# A nanobody against the FAD-binding domain of an archaeal electron transfer subunit

The surface this nanobody covers combines exposed strand backbone, a patch of aromatic side chains, several charged residues and the start of a helix. It belongs to the FR-type FAD-binding domain of the probable dihydroorotate dehydrogenase B (NAD(+)) electron transfer subunit from Methanocaldococcus jannaschii. All structures and binding effects described here come from computational prediction, with no laboratory measurement behind them.

Target sequence: EKPVICRIKEIIEESPTVKTFVVDKDFDFKPGQFAMLWLPGVDEKPFGFSSKNSFSVARVGEFTKKMHELKEGDIIGVRGPYGTYFEP

Starting nanobody: DVQLVESGGGVVQPGGSLRLSCVASGYTSGIVMMGWYRQAPGKEREKVAHIIGRVDTEYADSAKGRFTISRDESKNTVYLQMNSLRPEDTAAYYCRAQKLEDDSSYWGQGTLVTVSS

A model of the two together, with the target as the first chain:
């Protein structure tokens, strides 16, 4: 499926290594579901929802470092919600 | 810490079929996506088909109607059934896995598919 194009409305610094990205679109997710977050020209990676319109991202590697460089007004893609793990 | 091993590649005539397999081993808990990419000589690696969130399947336009991705629930194995193969499907096919909120991607070594008359 093609990603829903979202604009970042707000970035909340939860800690020195965790930011929450609030987007301009709502997603009707169930507990345990996740989305694929797409950075144009970079990659896409799976993240859980923090709310109907937000995702919390810990900076632990190259993709998440690039996520942390985003600013309000920047574009990301969101695909989902998707189910859960292949196994427990 | 996840190992992916592909198999099933080979040489086939146009219109033929192949079934690729990818077996995941090691620390496989946390996987939320497995799928197939391919790279033809001189081209960028492109998506082919994915299983996401255990049950959802997604296909590139070039694969729709010809390729089917499936999963063996008793093992950490995904398959790509490729039918009606064309010369432009010639490529190295790579398995990829992703874990939830894990910044790493896990890739297999690739299996070569050659479609020629």
């Amino acid at each position: 499926e093609k990603p829903v194009i979202c604009r970042i409305k707000e970035i909340i610094e939860e800690s020195p290594t965790v930011k929450t990205f609030v987007v301009d679109k709502d997603f009707d997710f169930k507990p345990g579901q996740f989305a694929m977050l797409w950075l144009p020209g970079v990659d896409e990676k799976p993240f859980g929802f923090s709310s109907k319109n937000s995702f919390s991202v810990a900076r632990v590697g190259e993709f998440t470092k690039k996520m942390h460089e985003l600013k309000e007004g920047d574009i990301i893609g969101v695909r989902g919600p998707y189910g859960t793990y292949f196994e427990p | 810490d996840v190992q992916l091993v592909e198999s099933g590649g080979g040489v086939v005539q146009p219109g033929g079929s192949l079934r690729l397999s990818c077996v995941a081993s090691g620390y496989t808990s946390g996987i939320v996506m497995m799928g197939w990419y391919r790279q033809a000589p001189g081209k960028e690696r492109e998506k082919v088909a994915h299983i996401i969130g255990r049950v959802d399947t997604e296909y590139a336009d070039s694969a729709k109607g010809r390729f089917t991705i499936s999963r063996d629930e008793s093992k950490n194995t995904v398959y790509l059934q490729m039918n009606s193969l064309r010369p432009e499907d010639t490529a190295a096919y790579y398995c990829r896995a992703q874990k939830l909120e894990d910044d790493s991607s896990y890739w297999g070594q690739g299996t070569l598919v050659t479609v020629s008359s």

Residues are numbered sequentially along each chain, without an antibody numbering scheme. At the start, the binder's CDR1 and CDR2 lie against target Phe34, Tyr82, Tyr85 and Phe86. CDR3 follows the target strand from Asp43 to Gly48 and reaches Gly61 through Thr64, where the helix begins. Each round is built on the current lead, the best design so far, and compared with it.

## Round 1: glutamate 101 to asparagine

Changing glutamate 101 to asparagine in CDR3 leaves the ranking about level. Both residues pair backbone to backbone with target Pro46, rest against Phe47 and hydrogen-bond to the backbone of Gly48. The negative charge therefore seems dispensable here. The starting design remains the current lead.

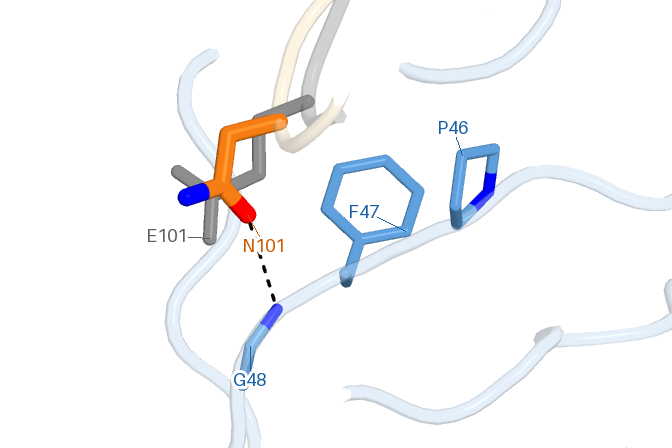
Glutamate 101 to asparagine beside target Pro46, Phe47 and Gly48, with the old side chain gray, the new one orange and target residues blue. In every panel, a dashed line is a polar contact in that particular model; the text goes by what most predictions agree on, which may be fewer bonds.

## Round 2: glycine 30 to serine and serine 105 to proline

The pair glycine 30 to serine in CDR1 and serine 105 to proline in CDR3 ranks lower. Gly30 only grazes target Tyr85, and serine makes no consistent contact. Pro105 has no hydroxyl and gives up the hydrogen bond to target Lys45. CDR1 also loosens, as binder Thr28 and Ile31 lose their hydrogen bonds to target Glu87 and Phe86. Either substitution could be responsible, and neither is kept.

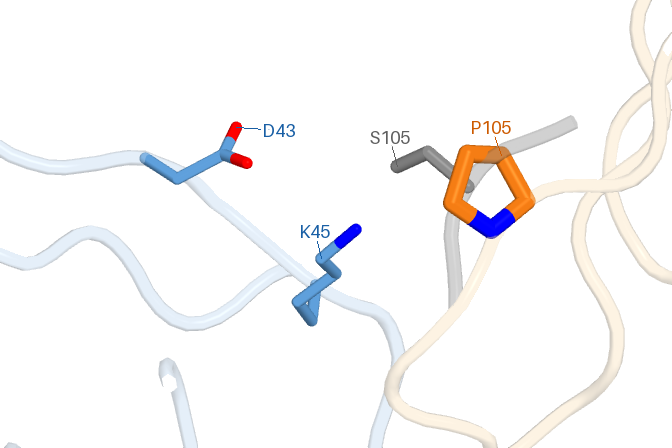
Serine 105 to proline, with target Asp43 and Lys45.

## Round 3: serine 104 to proline

Serine 104 to proline, in CDR3, is computed to be strongly unfavorable. The serine has only marginal contact with target Lys45, and the variant yields no reliable bound structure. Proline restricts the backbone, which might disturb the loop in this sequence, but the contacts offer no explanation. The current lead is unchanged.

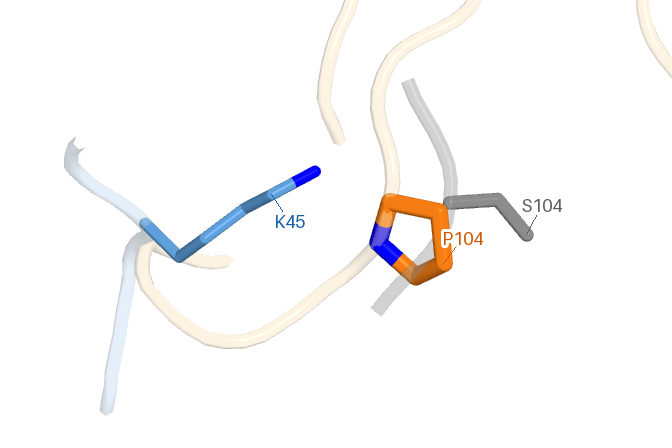
Serine 104 to proline near target Lys45, with the variant overlaid on the earlier design's pose.

## Round 4: glutamine 98 to isoleucine

With glutamine 98 to isoleucine in CDR3, the design ranks much lower. Gln98 hydrogen-bonds to the backbone of target Glu44 and leans on Pro46. Isoleucine trades that bond for nonpolar contact with Lys45 while still meeting Pro46. Farther away, binder Thr28 and Arg71 lose hydrogen bonds to target Glu87 and the Phe86 backbone. Those distant losses suggest that the branched side chain shifts how the binder sits, and it is dropped.

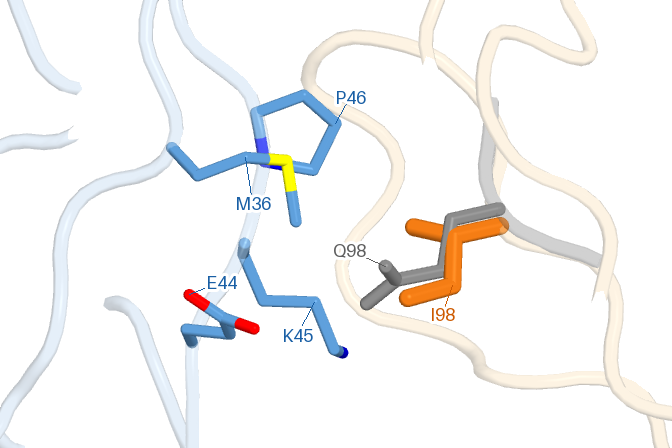
Glutamine 98 to isoleucine, with target Met36, Glu44, Lys45 and Pro46.

## Round 5: histidine 50 to glutamate and glutamate 101 to asparagine

Together, histidine 50 to glutamate in CDR2 and glutamate 101 to asparagine in CDR3 rank higher. His50 has no lasting contact with the target, whereas Glu50 forms a salt bridge with target Arg79. Asn101 preserves the contacts with the strand. Since the asparagine alone made little difference in round 1, the gain probably comes from the new charge pair, even though binder Thr28 and Ile31 lose their hold on target Glu87 and Phe86. Both substitutions enter the current lead.

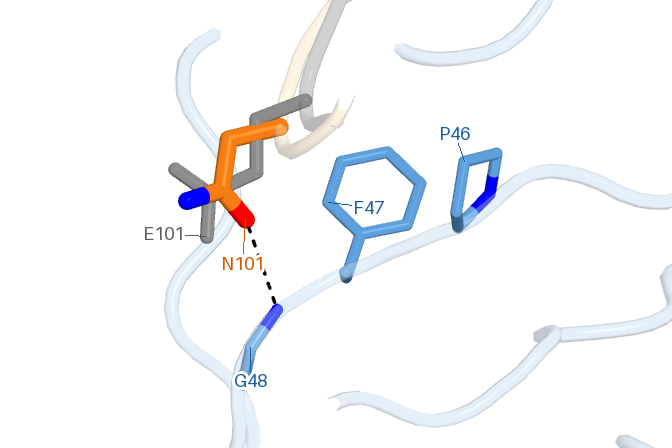
Glutamate 101 to asparagine, with target Pro46, Phe47 and Gly48.

## Round 6: asparagine 101 to phenylalanine

Asparagine 101 to phenylalanine is computed to be unfavorable. The hydrogen bonds to target Pro46 and Gly48 disappear, along with the packing against Phe47, and the ring merely brushes Pro46 and Tyr85. Glutamate and asparagine both sit close along this strand, so a bulky nonpolar ring likely prevents the approach that backbone pairing requires. Asn101 stays.

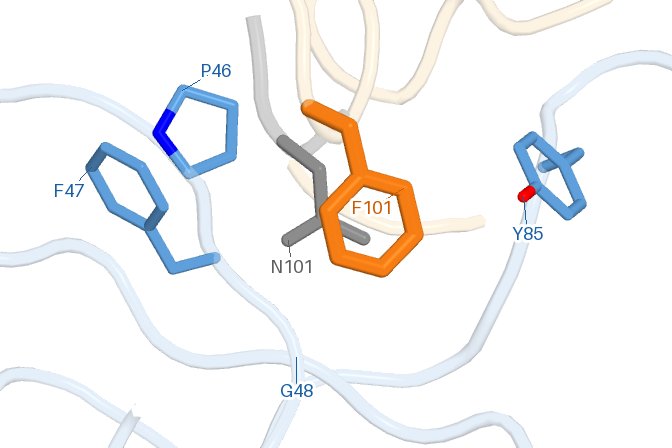
Asparagine 101 to phenylalanine, with target Pro46, Phe47, Gly48 and Tyr85.

## Round 7: leucine 100 to phenylalanine and serine 105 to glutamate

Combining leucine 100 to phenylalanine with serine 105 to glutamate, both in CDR3, gives a far lower rank. Leu100 nestles among target Phe34, Pro46 and Phe47. The larger ring leaves Pro46 and reaches Gly48 and Tyr85, while binder Asn101 loses its bond to Gly48. Glu105 gives up the hydrogen bond to target Lys45 and puts a negative charge near Asp43. Crowding and repulsion are both plausible causes, and the pair is discarded.

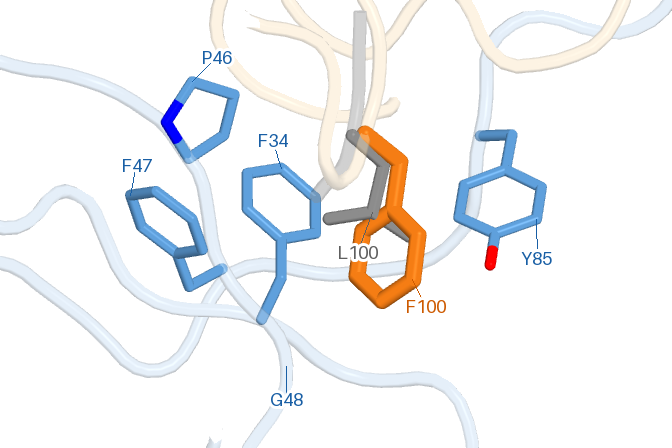
Leucine 100 to phenylalanine, with target Phe34, Pro46, Phe47, Gly48 and Tyr85.

## Round 8: arginine 54 to serine

The ranking hardly moves with arginine 54 to serine in CDR2. Arginine only skims target Thr84, and serine has no regular partner. Binder Glu58 loses its hydrogen bond to target Tyr82 at no evident cost. Position 54 appears peripheral, and the current lead retains its arginine.

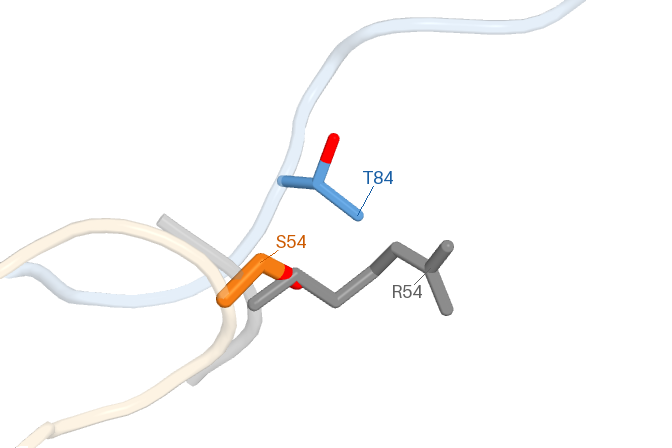
Arginine 54 to serine, with target Thr84.

## Round 9: leucine 100 to tryptophan

Leucine 100 to tryptophan ranks far lower. Where leucine fits against target Phe34, Pro46 and Phe47, the tryptophan variant cannot be placed on the target with confidence. The indole may simply be too large for that space, although there is no dependable structure to show it. Leu100 is retained.

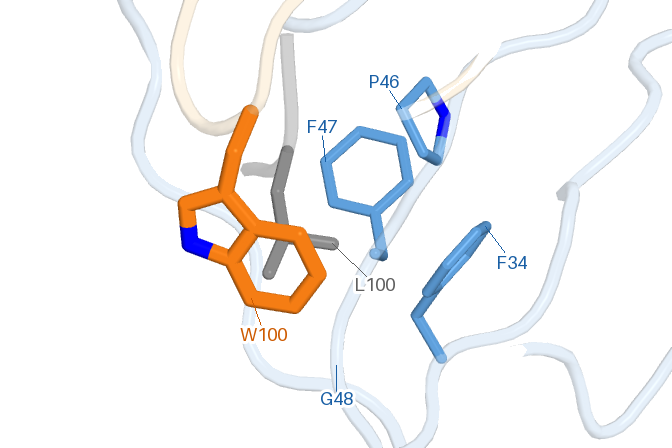
Leucine 100 to tryptophan, with target Phe34, Pro46, Phe47 and Gly48.

## Round 10: aspartate 103 to serine and serine 105 to isoleucine

Aspartate 103 to serine with serine 105 to isoleucine, both in CDR3, is computed to be highly unfavorable. In the current lead, Asp103 hydrogen-bonds to the target backbone from Gly61 through Thr64 and to the Thr64 side chain. A carboxylate suits the start of a helix, where backbone NH groups lack partners. Serine is shorter and uncharged, and Ile105 has no hydroxyl for target Lys45. No trustworthy complex emerges, so the two effects cannot be separated, and neither substitution continues.

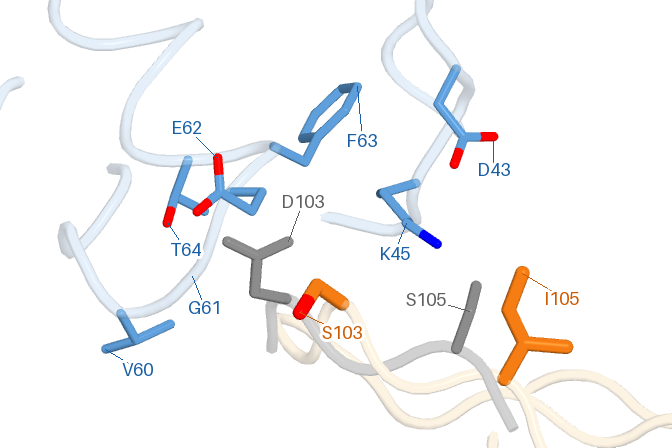
Aspartate 103 to serine and serine 105 to isoleucine, with target Asp43, Lys45 and Val60 through Thr64.

## Round 11: serine 104 to proline

Serine 104 to proline, now on a design carrying Glu50 and Asn101, ranks higher. Like serine, proline scarcely meets target Lys45. Binder Gln98 gains packing on Lys45, but Glu58 loses its salt bridge to target Arg79 and Glu50 comes near the like-charged Glu44, so the contacts do not clearly explain the gain. Proline may stiffen CDR3 in a useful shape, yet round 3 shows that its effect depends on the rest of the sequence. Pro104 joins the current lead.

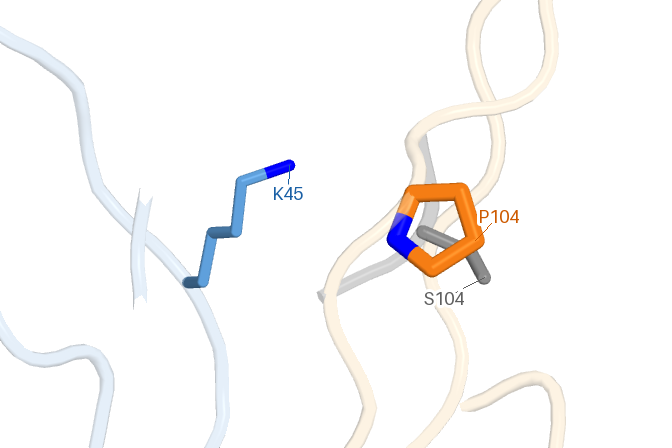
Serine 104 to proline, with target Lys45.

## Round 12: leucine 100 to methionine

A much lower rank follows leucine 100 to methionine. Methionine still meets target Phe34 and Phe47 and reaches Tyr85, but it no longer rests on Pro46. Being hydrophobic is apparently not enough here, and leucine's compact, forked shape may fill the space better than a flexible chain does. The current lead keeps leucine.

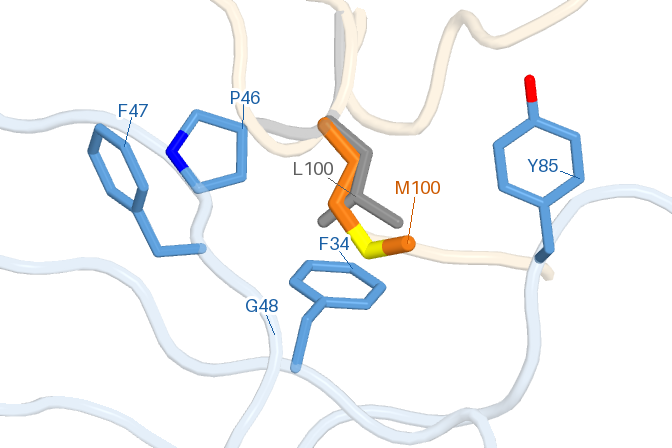
Leucine 100 to methionine, with target Phe34, Pro46, Phe47, Gly48 and Tyr85.

## Round 13: aspartate 103 to proline

Aspartate 103 to proline is computed to be unfavorable. Proline has neither a carboxylate nor a backbone NH, and the hydrogen bonds to target Lys45, Gly61, Phe63 and Thr64 vanish. Binder Asn101 also loses Phe47 and Gly48. Neighboring Asp102 picks up a salt bridge with target Lys45 and packs against Phe47, which seems too little to replace the anchor at the helix. Asp103 remains.

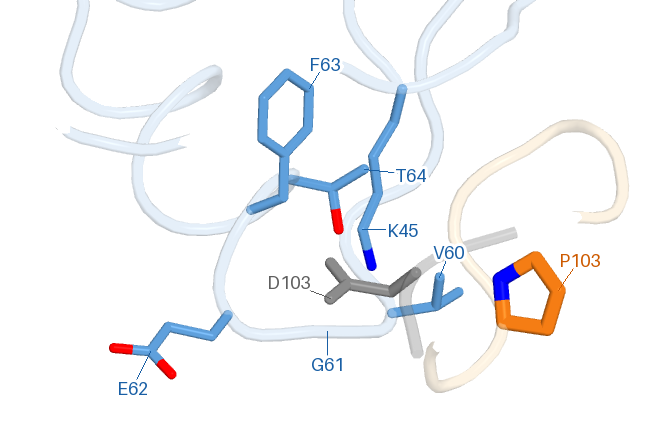
Aspartate 103 to proline, with target Lys45 and Val60 through Thr64.

## Round 14: glutamine 98 to leucine

The design with glutamine 98 to leucine ranks higher. Leucine gives up the hydrogen bond to the target Glu44 backbone and keeps the packing on Lys45 and Pro46, whose hydrocarbon portions suit a nonpolar neighbor. Binder Glu50 also ceases to sit near target Glu44, which may ease repulsion.

Isoleucine touches the same residues in round 4 with the opposite result. Leucine branches farther from the backbone and may fit more easily, but the surrounding sequence also differs, so shape is only one possible reason. Leu98 is carried into the current lead.

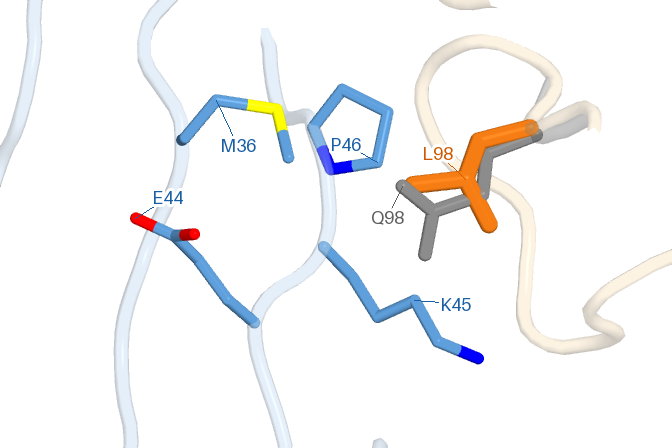
Glutamine 98 to leucine, with target Met36, Glu44, Lys45 and Pro46.

## Round 15: lysine 99 to threonine and leucine 100 to phenylalanine

Lysine 99 to threonine plus leucine 100 to phenylalanine ranks much lower. Either residue at CDR3 position 99 only grazes target Pro46, and Phe100 meets the same partners as leucine. The differences lie farther along the loop: binder Asn101 loses its bond to target Gly48, Asp103 leaves Gly61, and Asp102 moves onto Thr64. The Gly48 bond is also lost in round 7, suggesting that the ring displaces the loop, though phenylalanine is never tested alone. Both substitutions are set aside.

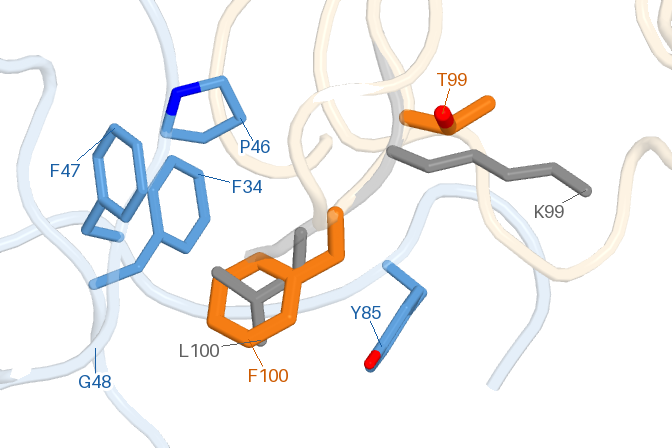
Lysine 99 to threonine and leucine 100 to phenylalanine, with target Phe34, Pro46, Phe47, Gly48 and Tyr85.

## Round 16: serine 105 to lysine

Serine 105 to lysine is computed to be strongly unfavorable. Lysine exchanges the hydrogen bond to target Lys45 for a salt bridge with Glu62. Binder Asp103 gains a salt bridge to Lys45 but loses its backbone bond to that residue, as well as hydrogen bonds to Gly61 and Thr64. The new charge pairs appear to come at the expense of the helix anchor. Ser105 stays.

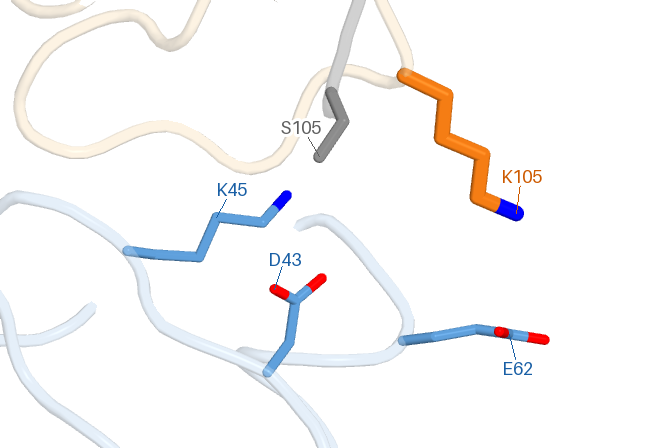
Serine 105 to lysine, with target Asp43, Lys45 and Glu62.

## The final design

The best design overall comes from round 14. It carries histidine 50 to glutamate, glutamine 98 to leucine, glutamate 101 to asparagine and serine 104 to proline. It ranks far higher than the start, and its interface is predicted with confidence.

Final nanobody: DVQLVESGGGVVQPGGSLRLSCVASGYTSGIVMMGWYRQAPGKEREKVAEIIGRVDTEYADSAKGRFTISRDESKNTVYLQMNSLRPEDTAAYYCRALKLNDDPSYWGQGTLVTVSS

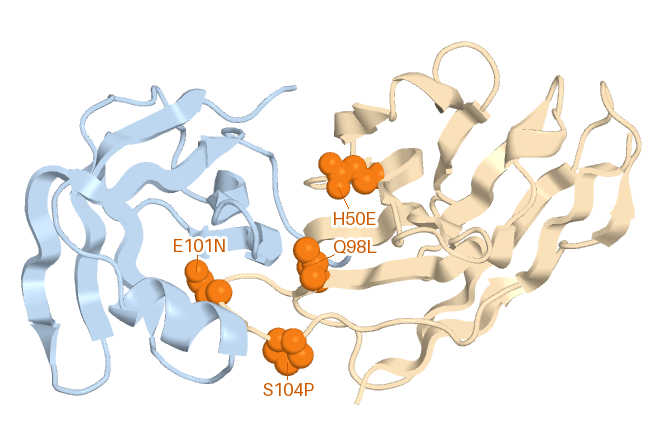
The final complex, with the target pale blue, the binder pale orange and the side chains that differ from the start as orange spheres.

## What this target wants from a binder

The predictions favor a CDR3 that follows the target strand closely and anchors at the helix. Binder position 100 does best as leucine, against target Phe34, Pro46, Phe47 and Tyr85. Position 101 accepts asparagine or glutamate, both of which preserve the backbone pairing with Pro46. Aspartate suits position 103, facing Gly61 through Thr64, and serine suits position 105, bonding to Lys45. Leucine at 98 and proline at 104 are favored in the later designs, with proline's benefit depending on context.

Outside CDR3, the predictions favor glutamate at position 50, opposite target Arg79. Binder Ile31, Val32, Met34, Ile51 and Ile52 cover the target's aromatic patch in the final model, while Lys47 and Arg96 pair with target Glu44 and Asp43, though none of these binder residues is varied here.

The predictions argue against methionine or aromatic rings at 100, phenylalanine at 101, isoleucine at 98 in the starting sequence, and removing the carboxylate at 103. Above all, they disfavor new contacts that pull CDR3 away from its hydrogen bonds to the target backbone.